User: How can a nanobody grip a site that mixes charges, greasy patches and exposed backbone, when every polar group it buries must give up water?

The target is a bacterial DUF4411 family protein: MLYLIDANSIIDAKDLYYVIDRVPEFWEWLVHHGQAGRLKIPAENFEEISPGPDKKDPFYIWRKDAATAESLVLSEDADTTLVQHVLDRGYAKNLTDDELIIIGKDPFLIAYALSGKERVVVTSEKSKPKAQRKNRKIPDVCNDLGVRWITPFQLNIELDFKTNWKK

The starting nanobody is: QVQLQESGGGLVQAGGSLRLSCAASGSNISTNSMGWYRQAPGKQRELVAAIYKSGNTFYANSVKGRFTISRDNAANTVYLQMNSLKPEDTAVYYCNVVTSSDGYGSTAYWGQGTQVTVSS

Backbone model:
């Protein structure tokens, strides 16, 4: 089982749910499972996670630590045929350049999940089944393409995150 | 609970054909996307073919023109017709289905796999 985490799930954890000064255990837990090969972030999506401007910010330090990237970044090349397939069938055919900019790197995440057995997309995006083209959400694209997806909260359940997880 | 059972694997000479079946129970496959994956020894698993809810299909470049995925809704079964088989097609073949999601996620079901061996 490989969990592939979208950029927004990390950003929301940083800004809202598990601010690193208050819940450092979550960030250590991510790296632990990354080292074990259970959690990965595709390189394209990892690049979307800004460390921010303040080099003394604990999140900046975590994000720029080489051990973080070595543990969490998925070391695979994208299958461009699968990425194009995700765009065409998950979003729309004949997407404009502006639409592709808005979609960003989400098609890479989903294509990596399609590349292997038992890969799960982790996303905080909310389903919007009527959204079209560039506005389609990761859960809806995954459903259409037969990719399992879960929320970050379900991820915590499946990998048993607790603030005392190191015990 | 969904159960998937693959069948139809075996030993075949290069250039030969096999038809894989994936019978589903506990869910109606006509409302779900289903796929075939394969894993050769020492390699990562790869998506080979998929059939979506819409009826649209996907084929990996390595199998286009040789493999055909199809679905029989009355039999609740997905098929993979494999023609012009090559030694490189030797792998364990798995079918999967991903069922309806809720607000917390979706569920994936996998078969146990069926061995395909293509001899030169």
């Amino acid at each position: 089982m490989l969990y592939l985490i979208d950029a927004n799930s990390i950003i929301d954890a940083k800004d809202l749910y598990y601010v690193i000064d208050r819940v450092p255990e979550f960030w250590e837990w991510l790296v632990h499972h990354g080292q074990a090969g259970r959690l990965k972030i595709p390189a394209e999506n990892f690049e979307e996670i800004s460390p921010g401007p303040d080099k003394k910010d604990p999140f900046y330090i975590w994000r720029k630590d080489a051990a973080t990237a070595e543990s969490l970044v998925l070391s695979e090349d994208a299958d461009t045929t699968l990425v194009q397939h995700v765009l065409d069938r998950g979003y729309a055919k004949n997407l404009t350049d502006d639409e592709l900019i808005i979609i960003g790197k989400d098609p890479f995440l989903i294509a990596y999940a399609l590349s292997g057995k038992e890969r799960v997309v982790v996303t905080s995006e909310k389903s919007k089944p009527k959204a079209q083209r560039k506005n389609r959400k990761i859960p809806d694209v995954c459903n259409d393409l037969g990719v399992r997806w879960i929320t970050p909260f379900q991820l915590n359940i499946e990998l048993d995150f607790k603030t005392n997880w190191k015990k | 609970q969904v159960q998937l059972q693959e069948s139809g694997g075996g030993l075949v000479q290069a250039g030969g054909s096999l038809r894989l079946s994936c019978a589903a129970s506990g869910s109606n496959i006509s409302t779900n996307s289903m796929g075939w994956y394969r894993q050769a020894p020492g390699k990562q698993r790869e998506l080979v073919a998929a059939i979506y809810k819409s009826g649209n299909t996907f084929y990996a470049n390595s199998v286009k023109g040789r493999f055909t995925i199809s679905r029989d809704n009355a039999a609740n079964t997905v098929y993979l017709q494999m023609n012009s088989l090559k030694p490189e097609d030797t792998a364990v073949y798995y079918c999967n289905v991903v069922t309806s999601s809720d607000g917390y996620g979706s569920t994936a079901y996998w078969g146990q796999g069926t061995q395909v061996t293509v001899s030169s």

Expert: It has to replace that water with well-placed partners. Initially, the binder's CDR2 meets a target helix around L82 and H85, while CDR3 follows the target's G146 to T151 stretch. All structures and binding effects here are computed, not measured. Numbering is sequential along each chain, with no antibody scheme. Each mutant builds on the reference, the best design so far.

User: Tell me what N56->Y, G103->V and S106->G together do to affinity for the target.

Expert: They lower predicted affinity sharply. In the binder, N56 of CDR2 only grazes target R89, G103 of CDR3 grazes target W149 and T151, and S106 hydrogen-bonds to target R148 and W149. The mutant has no reliable pose, and no single substitution can be blamed.

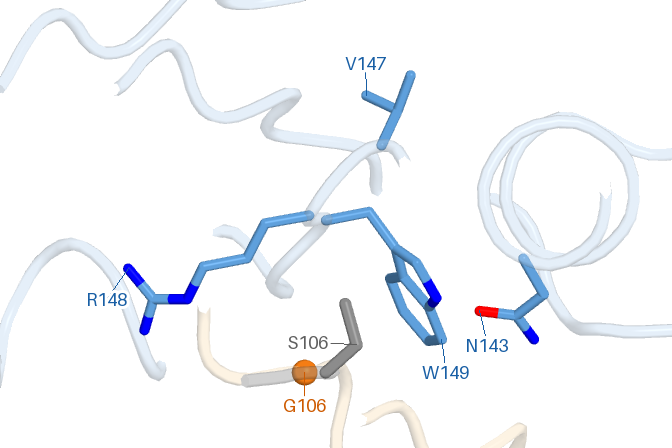
S106->G near target R148 and W149, with the old side chain gray, the new orange and target residues blue. In every panel, a dashed line is a polar contact in that particular model; the text follows the consensus of the predictions, so the two can differ.

User: I'd welcome your opinion on whether V98->H pushes affinity up or down.

Expert: Far down, by prediction. This CDR3 valine rests against target G146 and V147, and with histidine the model cannot place the binder confidently. A larger, polar ring may fit poorly in these surroundings.

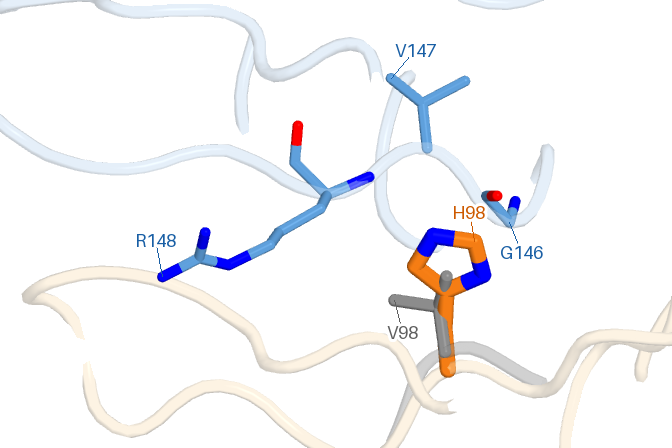
V98->H beside target G146, V147 and R148.

User: Is the G105->S variant a stronger binder?

Expert: No, it is predicted to be much weaker. G105 in CDR3 only brushes target W149 and I150, yet serine leaves the pose uncertain. Perhaps the loop needs glycine's backbone freedom, or lacks room for a side chain.

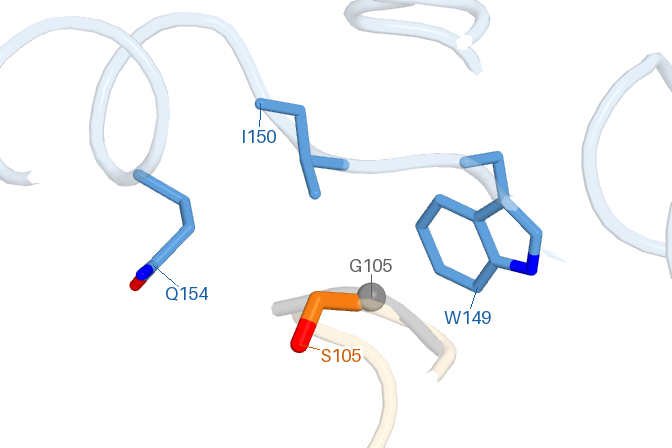
G105->S with target W149, I150 and Q154.

User: Relative to the reference, would F58->G be expected to raise or lower binding?

Expert: Lower it, most likely by a lot. The CDR2 phenylalanine lies against target L82 and H85. Glycine removes the ring, presumably uncovering that helix patch, and no dependable pose remains.

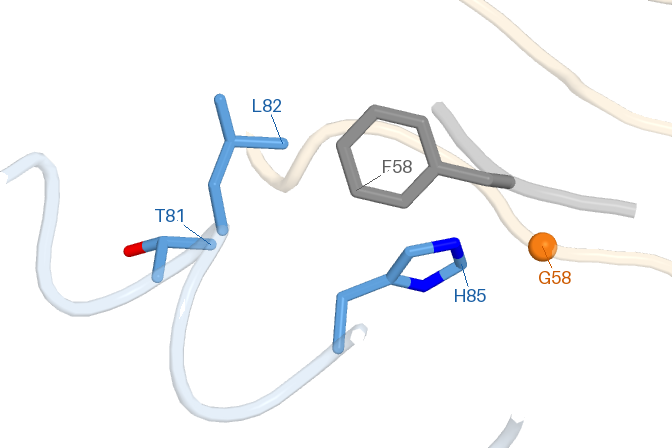
F58->G facing target T81, L82 and H85.

User: What does S106->A do to affinity?

Expert: It lowers it, in the prediction. The binder's S106 bonds through its backbone to target R148 and W149, and through its hydroxyl to the W149 backbone. Alanine lacks the hydroxyl and yields no trustworthy pose, suggesting that this group helps anchor CDR3.

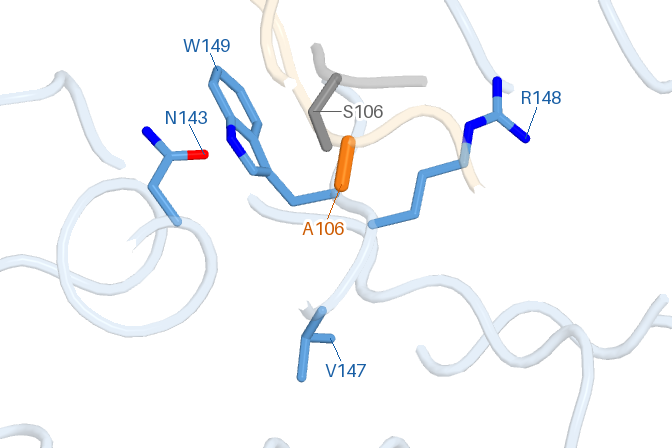
S106->A, laid onto the earlier design's pose, near target R148 and W149.

User: Does N56->D push affinity up or down?

Expert: Up, as modelled. Asparagine hardly reaches target R89, whereas aspartate, similar in size but negative, settles against it and forms a salt bridge. That pairing plausibly explains the gain, and this mutant becomes the reference.

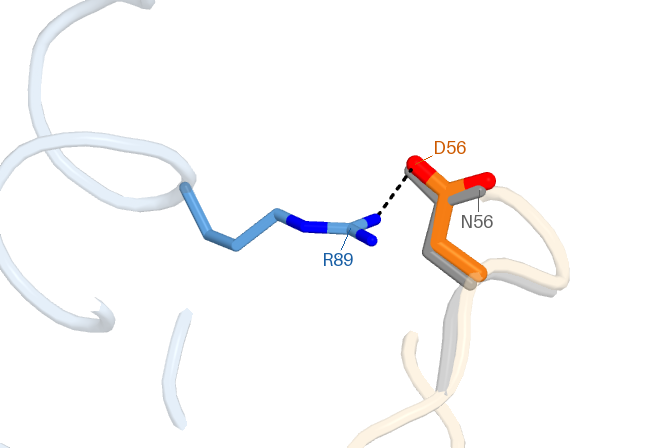
N56->D beside target R89.

User: Is the variant with D56->Y, T57->A and Y104->W a stronger binder?

Expert: No, it is predicted to bind about as well. Y56 still touches target R89 but loses the salt bridge, and CDR2 position 57 makes no steady contact either way. W104 in CDR3 keeps the backbone bond to target T151 and adds contact with target F153 and Q154, while binder R45 nears the like-charged target K117. Gains and losses may cancel, and the reference stays.

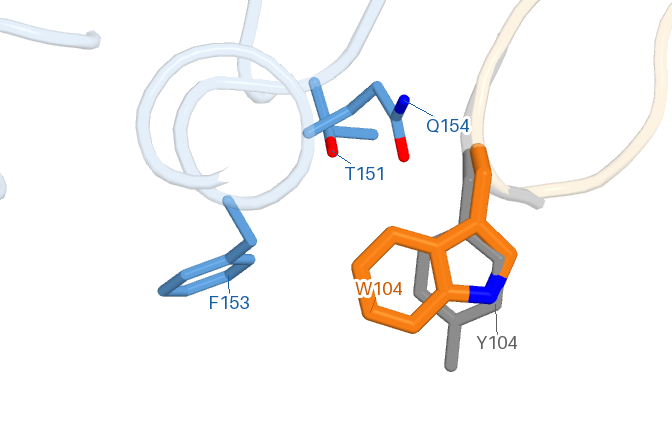
Y104->W with target T151, F153 and Q154.

User: Would S33->Y, Y104->M and S106->K be expected to raise or lower binding?

Expert: Lower it greatly, most likely. In the reference, S33 of CDR1 bonds to the backbone of target D144, Y104 to target T151, and S106 to target R148 and W149. The mutant has no convincing pose. Losing the hydroxyl at 106 is a suspect, but the substitutions are not separated.

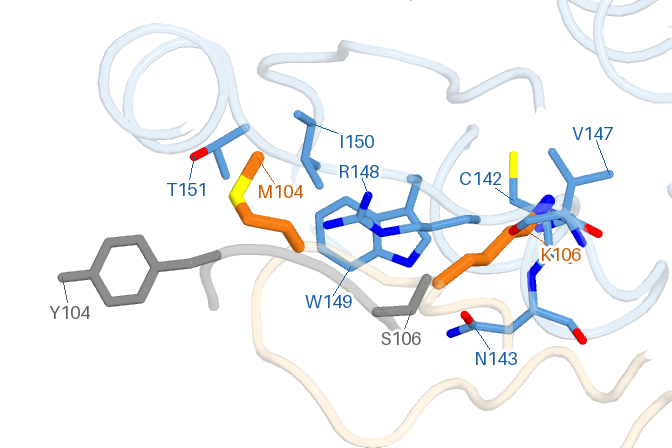
S106->K and Y104->M, laid onto the earlier design's pose, along target R148 to T151.

User: Tell me what V98->H does now that D56 is present.

Expert: It again lowers predicted affinity steeply. Valine contacts target G146, V147 and R148. Histidine keeps those contacts and adds hydrogen bonds to the G146 and R148 backbone, so the contacts don't explain the loss.

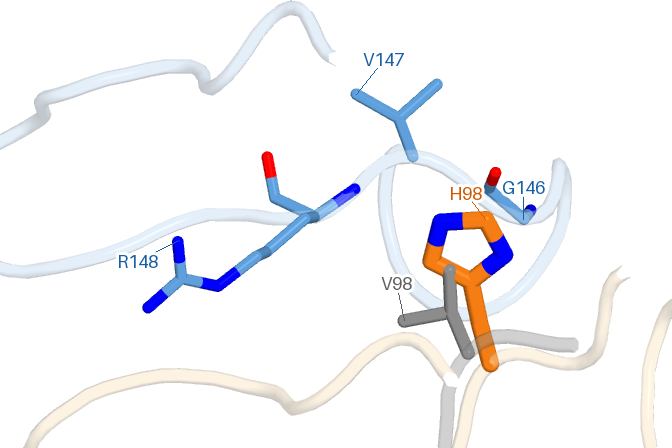
V98->H against target G146, V147 and R148.

User: I'd welcome your opinion on whether D56->E, F58->Y and S106->T push affinity up or down.

Expert: Neither direction, the predictions suggest. E56 retains the salt bridge to target R89, and Y58 still covers target L82 and H85. T106 preserves serine's hydrogen bonds and also leans on target W149, while binder R45 approaches target K117. Charge, ring and hydroxyl all survive, which probably explains the tolerance. The reference is unchanged.

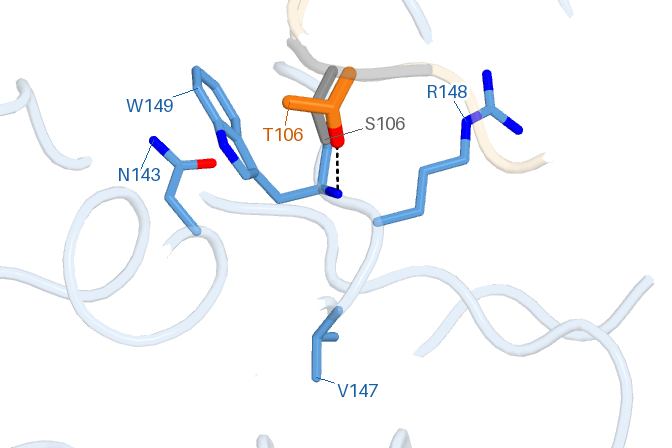
S106->T near target R148 and W149.

User: Is the Y52->D variant a stronger binder?

Expert: No, its computed binding is about the same. This CDR2 tyrosine hydrogen-bonds to target H85 and lies against H85 and L145. Aspartate gives those up for a salt bridge with target R89, apparently an even trade, so Y52 stays.

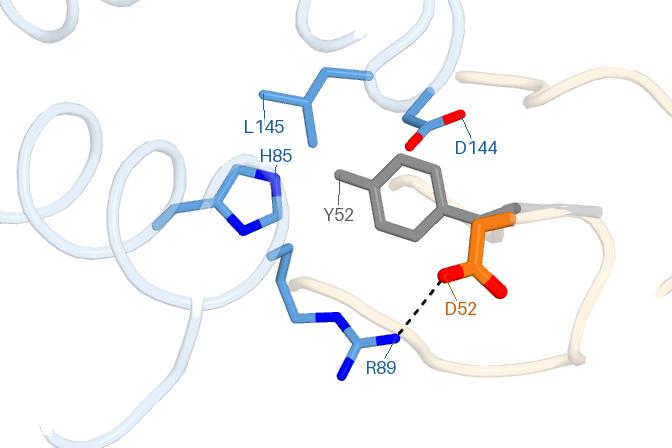
Y52->D among target H85, R89 and L145.

User: Relative to the reference, would S33->G be expected to raise or lower binding?

Expert: Neither; it would likely leave predicted binding unchanged. Glycine loses serine's hydrogen bond to the backbone of target D144 and makes no steady contact, so that bond seems to contribute little. Serine stays for now.

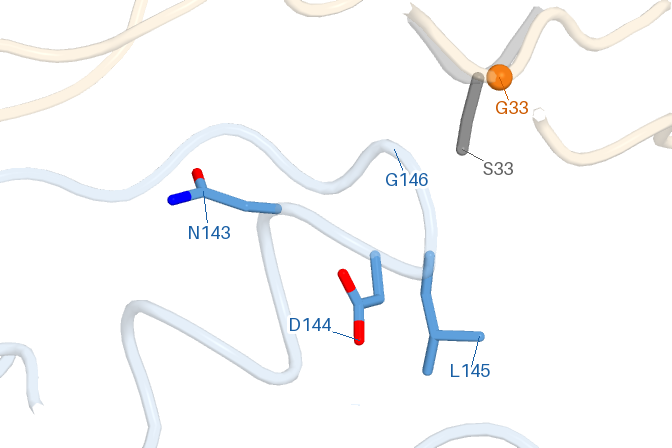
S33->G near target N143 and D144.

User: What does G103->Q do to affinity?

Expert: It raises predicted affinity. Glutamine, like glycine, only skims target W149 and T151, and the one addition is binder R45 nearing the like-charged target K117. These contacts don't account for the gain, though a change in CDR3's preferred shape might. Q103 joins D56 in the new reference.

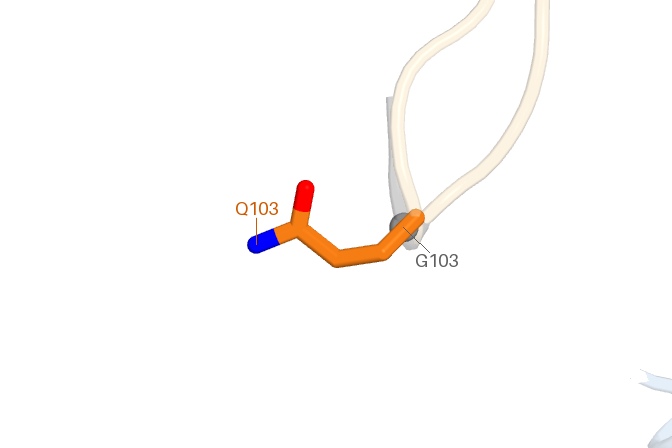
G103->Q, with no target residue close enough to be drawn.

User: Does I29->V push affinity up or down?

Expert: Neither, it seems from the prediction. This CDR1 position has no lasting target contact with either residue, so trimming a methyl group presumably changes little. I29 is kept.

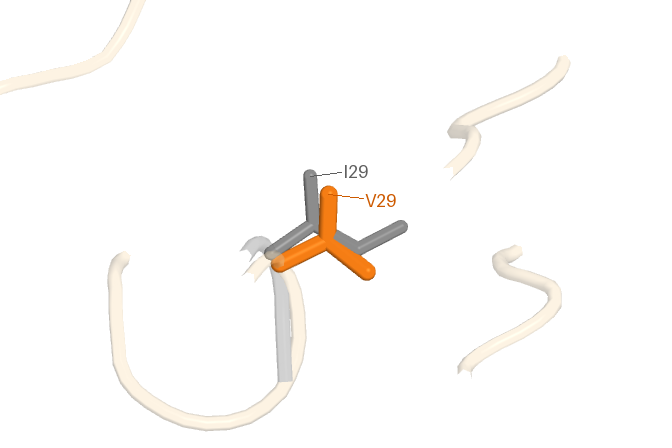
I29->V, with no target residue near enough to show.

User: Is the D56->E variant a stronger binder?

Expert: No, it is expected to bind about as well. In the current reference's model, D56 only grazes target R89, while the longer glutamate forms a salt bridge. Either acid appears to serve, and D56 remains.

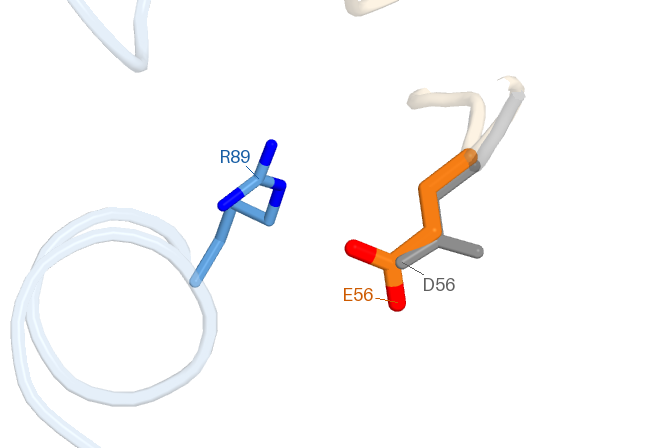
D56->E beside target R89.

User: Would F58->E, S101->G and T107->P be expected to raise or lower binding?

Expert: Lower it, most likely by a wide margin. F58 covers target L82 and H85. In CDR3, S101 hydrogen-bonds to target N143 and touches W149, while T107 brushes target R148. The mutant cannot be placed with confidence. The lost ring echoes F58->G, but the missing hydroxyl or proline's backbone constraint could also matter.

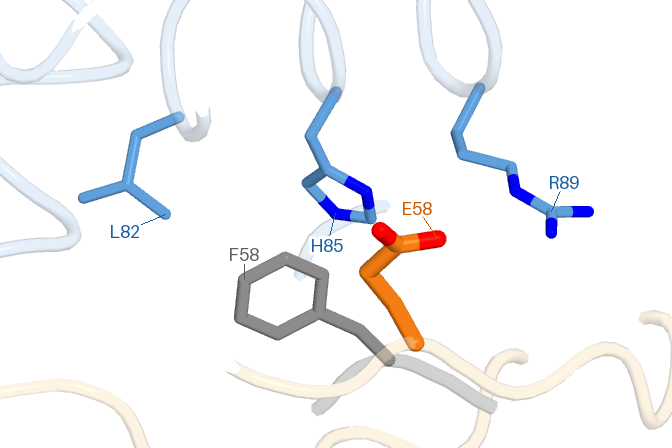
F58->E facing target L82, H85 and R89.

User: Tell me what S33->N, V98->H and A108->Q together do to affinity.

Expert: They raise it, by prediction, and this mutant becomes the reference. N33 bonds to the backbone of target N143 and D144, where serine reaches only D144. H98 keeps valine's contact with target G146 and V147, trades R148 for N143, and bonds to the V147 backbone. Q108 in CDR3 retains alanine's contact with target R148 and adds a bond to the G146 backbone. Elsewhere, framework Y37 gains a bond to the backbone of target L114, and binder F58 reaches target T81.

Histidine alone lowers predicted binding in both earlier backgrounds, so its fit seems to depend on the accompanying substitutions. None of the three can take individual credit.

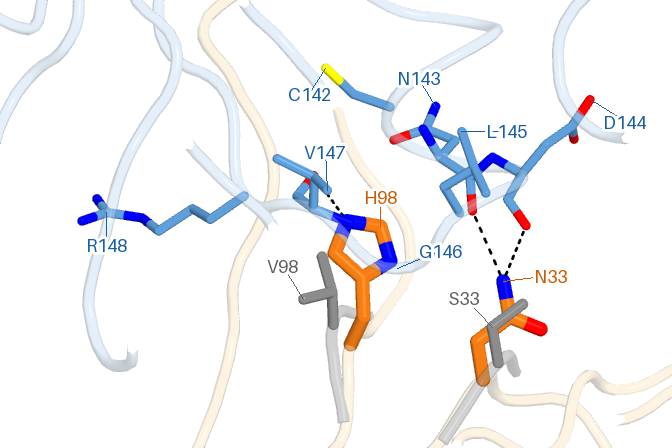
V98->H and S33->N along target N143 to V147.

User: Which design comes out best overall, and what does this target want?

Expert: The best carries S33->N, N56->D, V98->H, G103->Q and A108->Q. It has a confidently modelled interface and far better predicted binding than the start.

Its sequence is: QVQLQESGGGLVQAGGSLRLSCAASGSNISTNNMGWYRQAPGKQRELVAAIYKSGDTFYANSVKGRFTISRDNAANTVYLQMNSLKPEDTAVYYCNVHTSSDQYGSTQYWGQGTQVTVSS

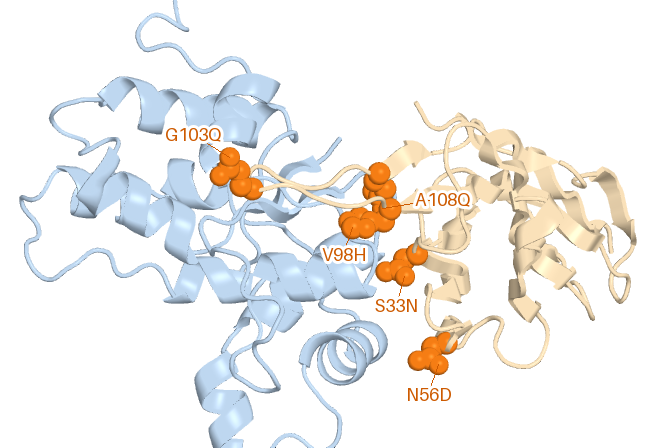
The final complex, with the target pale blue, the binder pale orange and side chains that differ from the start as orange spheres.

At the target's helix, the predictions favor an aromatic ring at binder position 58 over L82 and H85, and an acid at 56 facing R89. Along the target's N143 to T151 stretch, they favor hydrogen bonds to the backbone, from a small hydroxyl side chain at binder 106, the main chain at 104 and 106, and N33, H98 and Q108 as a set. Glycine at binder 105 and glutamine at 103 are also preferred, although contacts explain neither well. Binder positions 29 and 52 tolerate the substitutions tried.

The predictions argue against removing the ring at 58 or the hydroxyl at 106, putting serine at 105, or introducing H98 alone.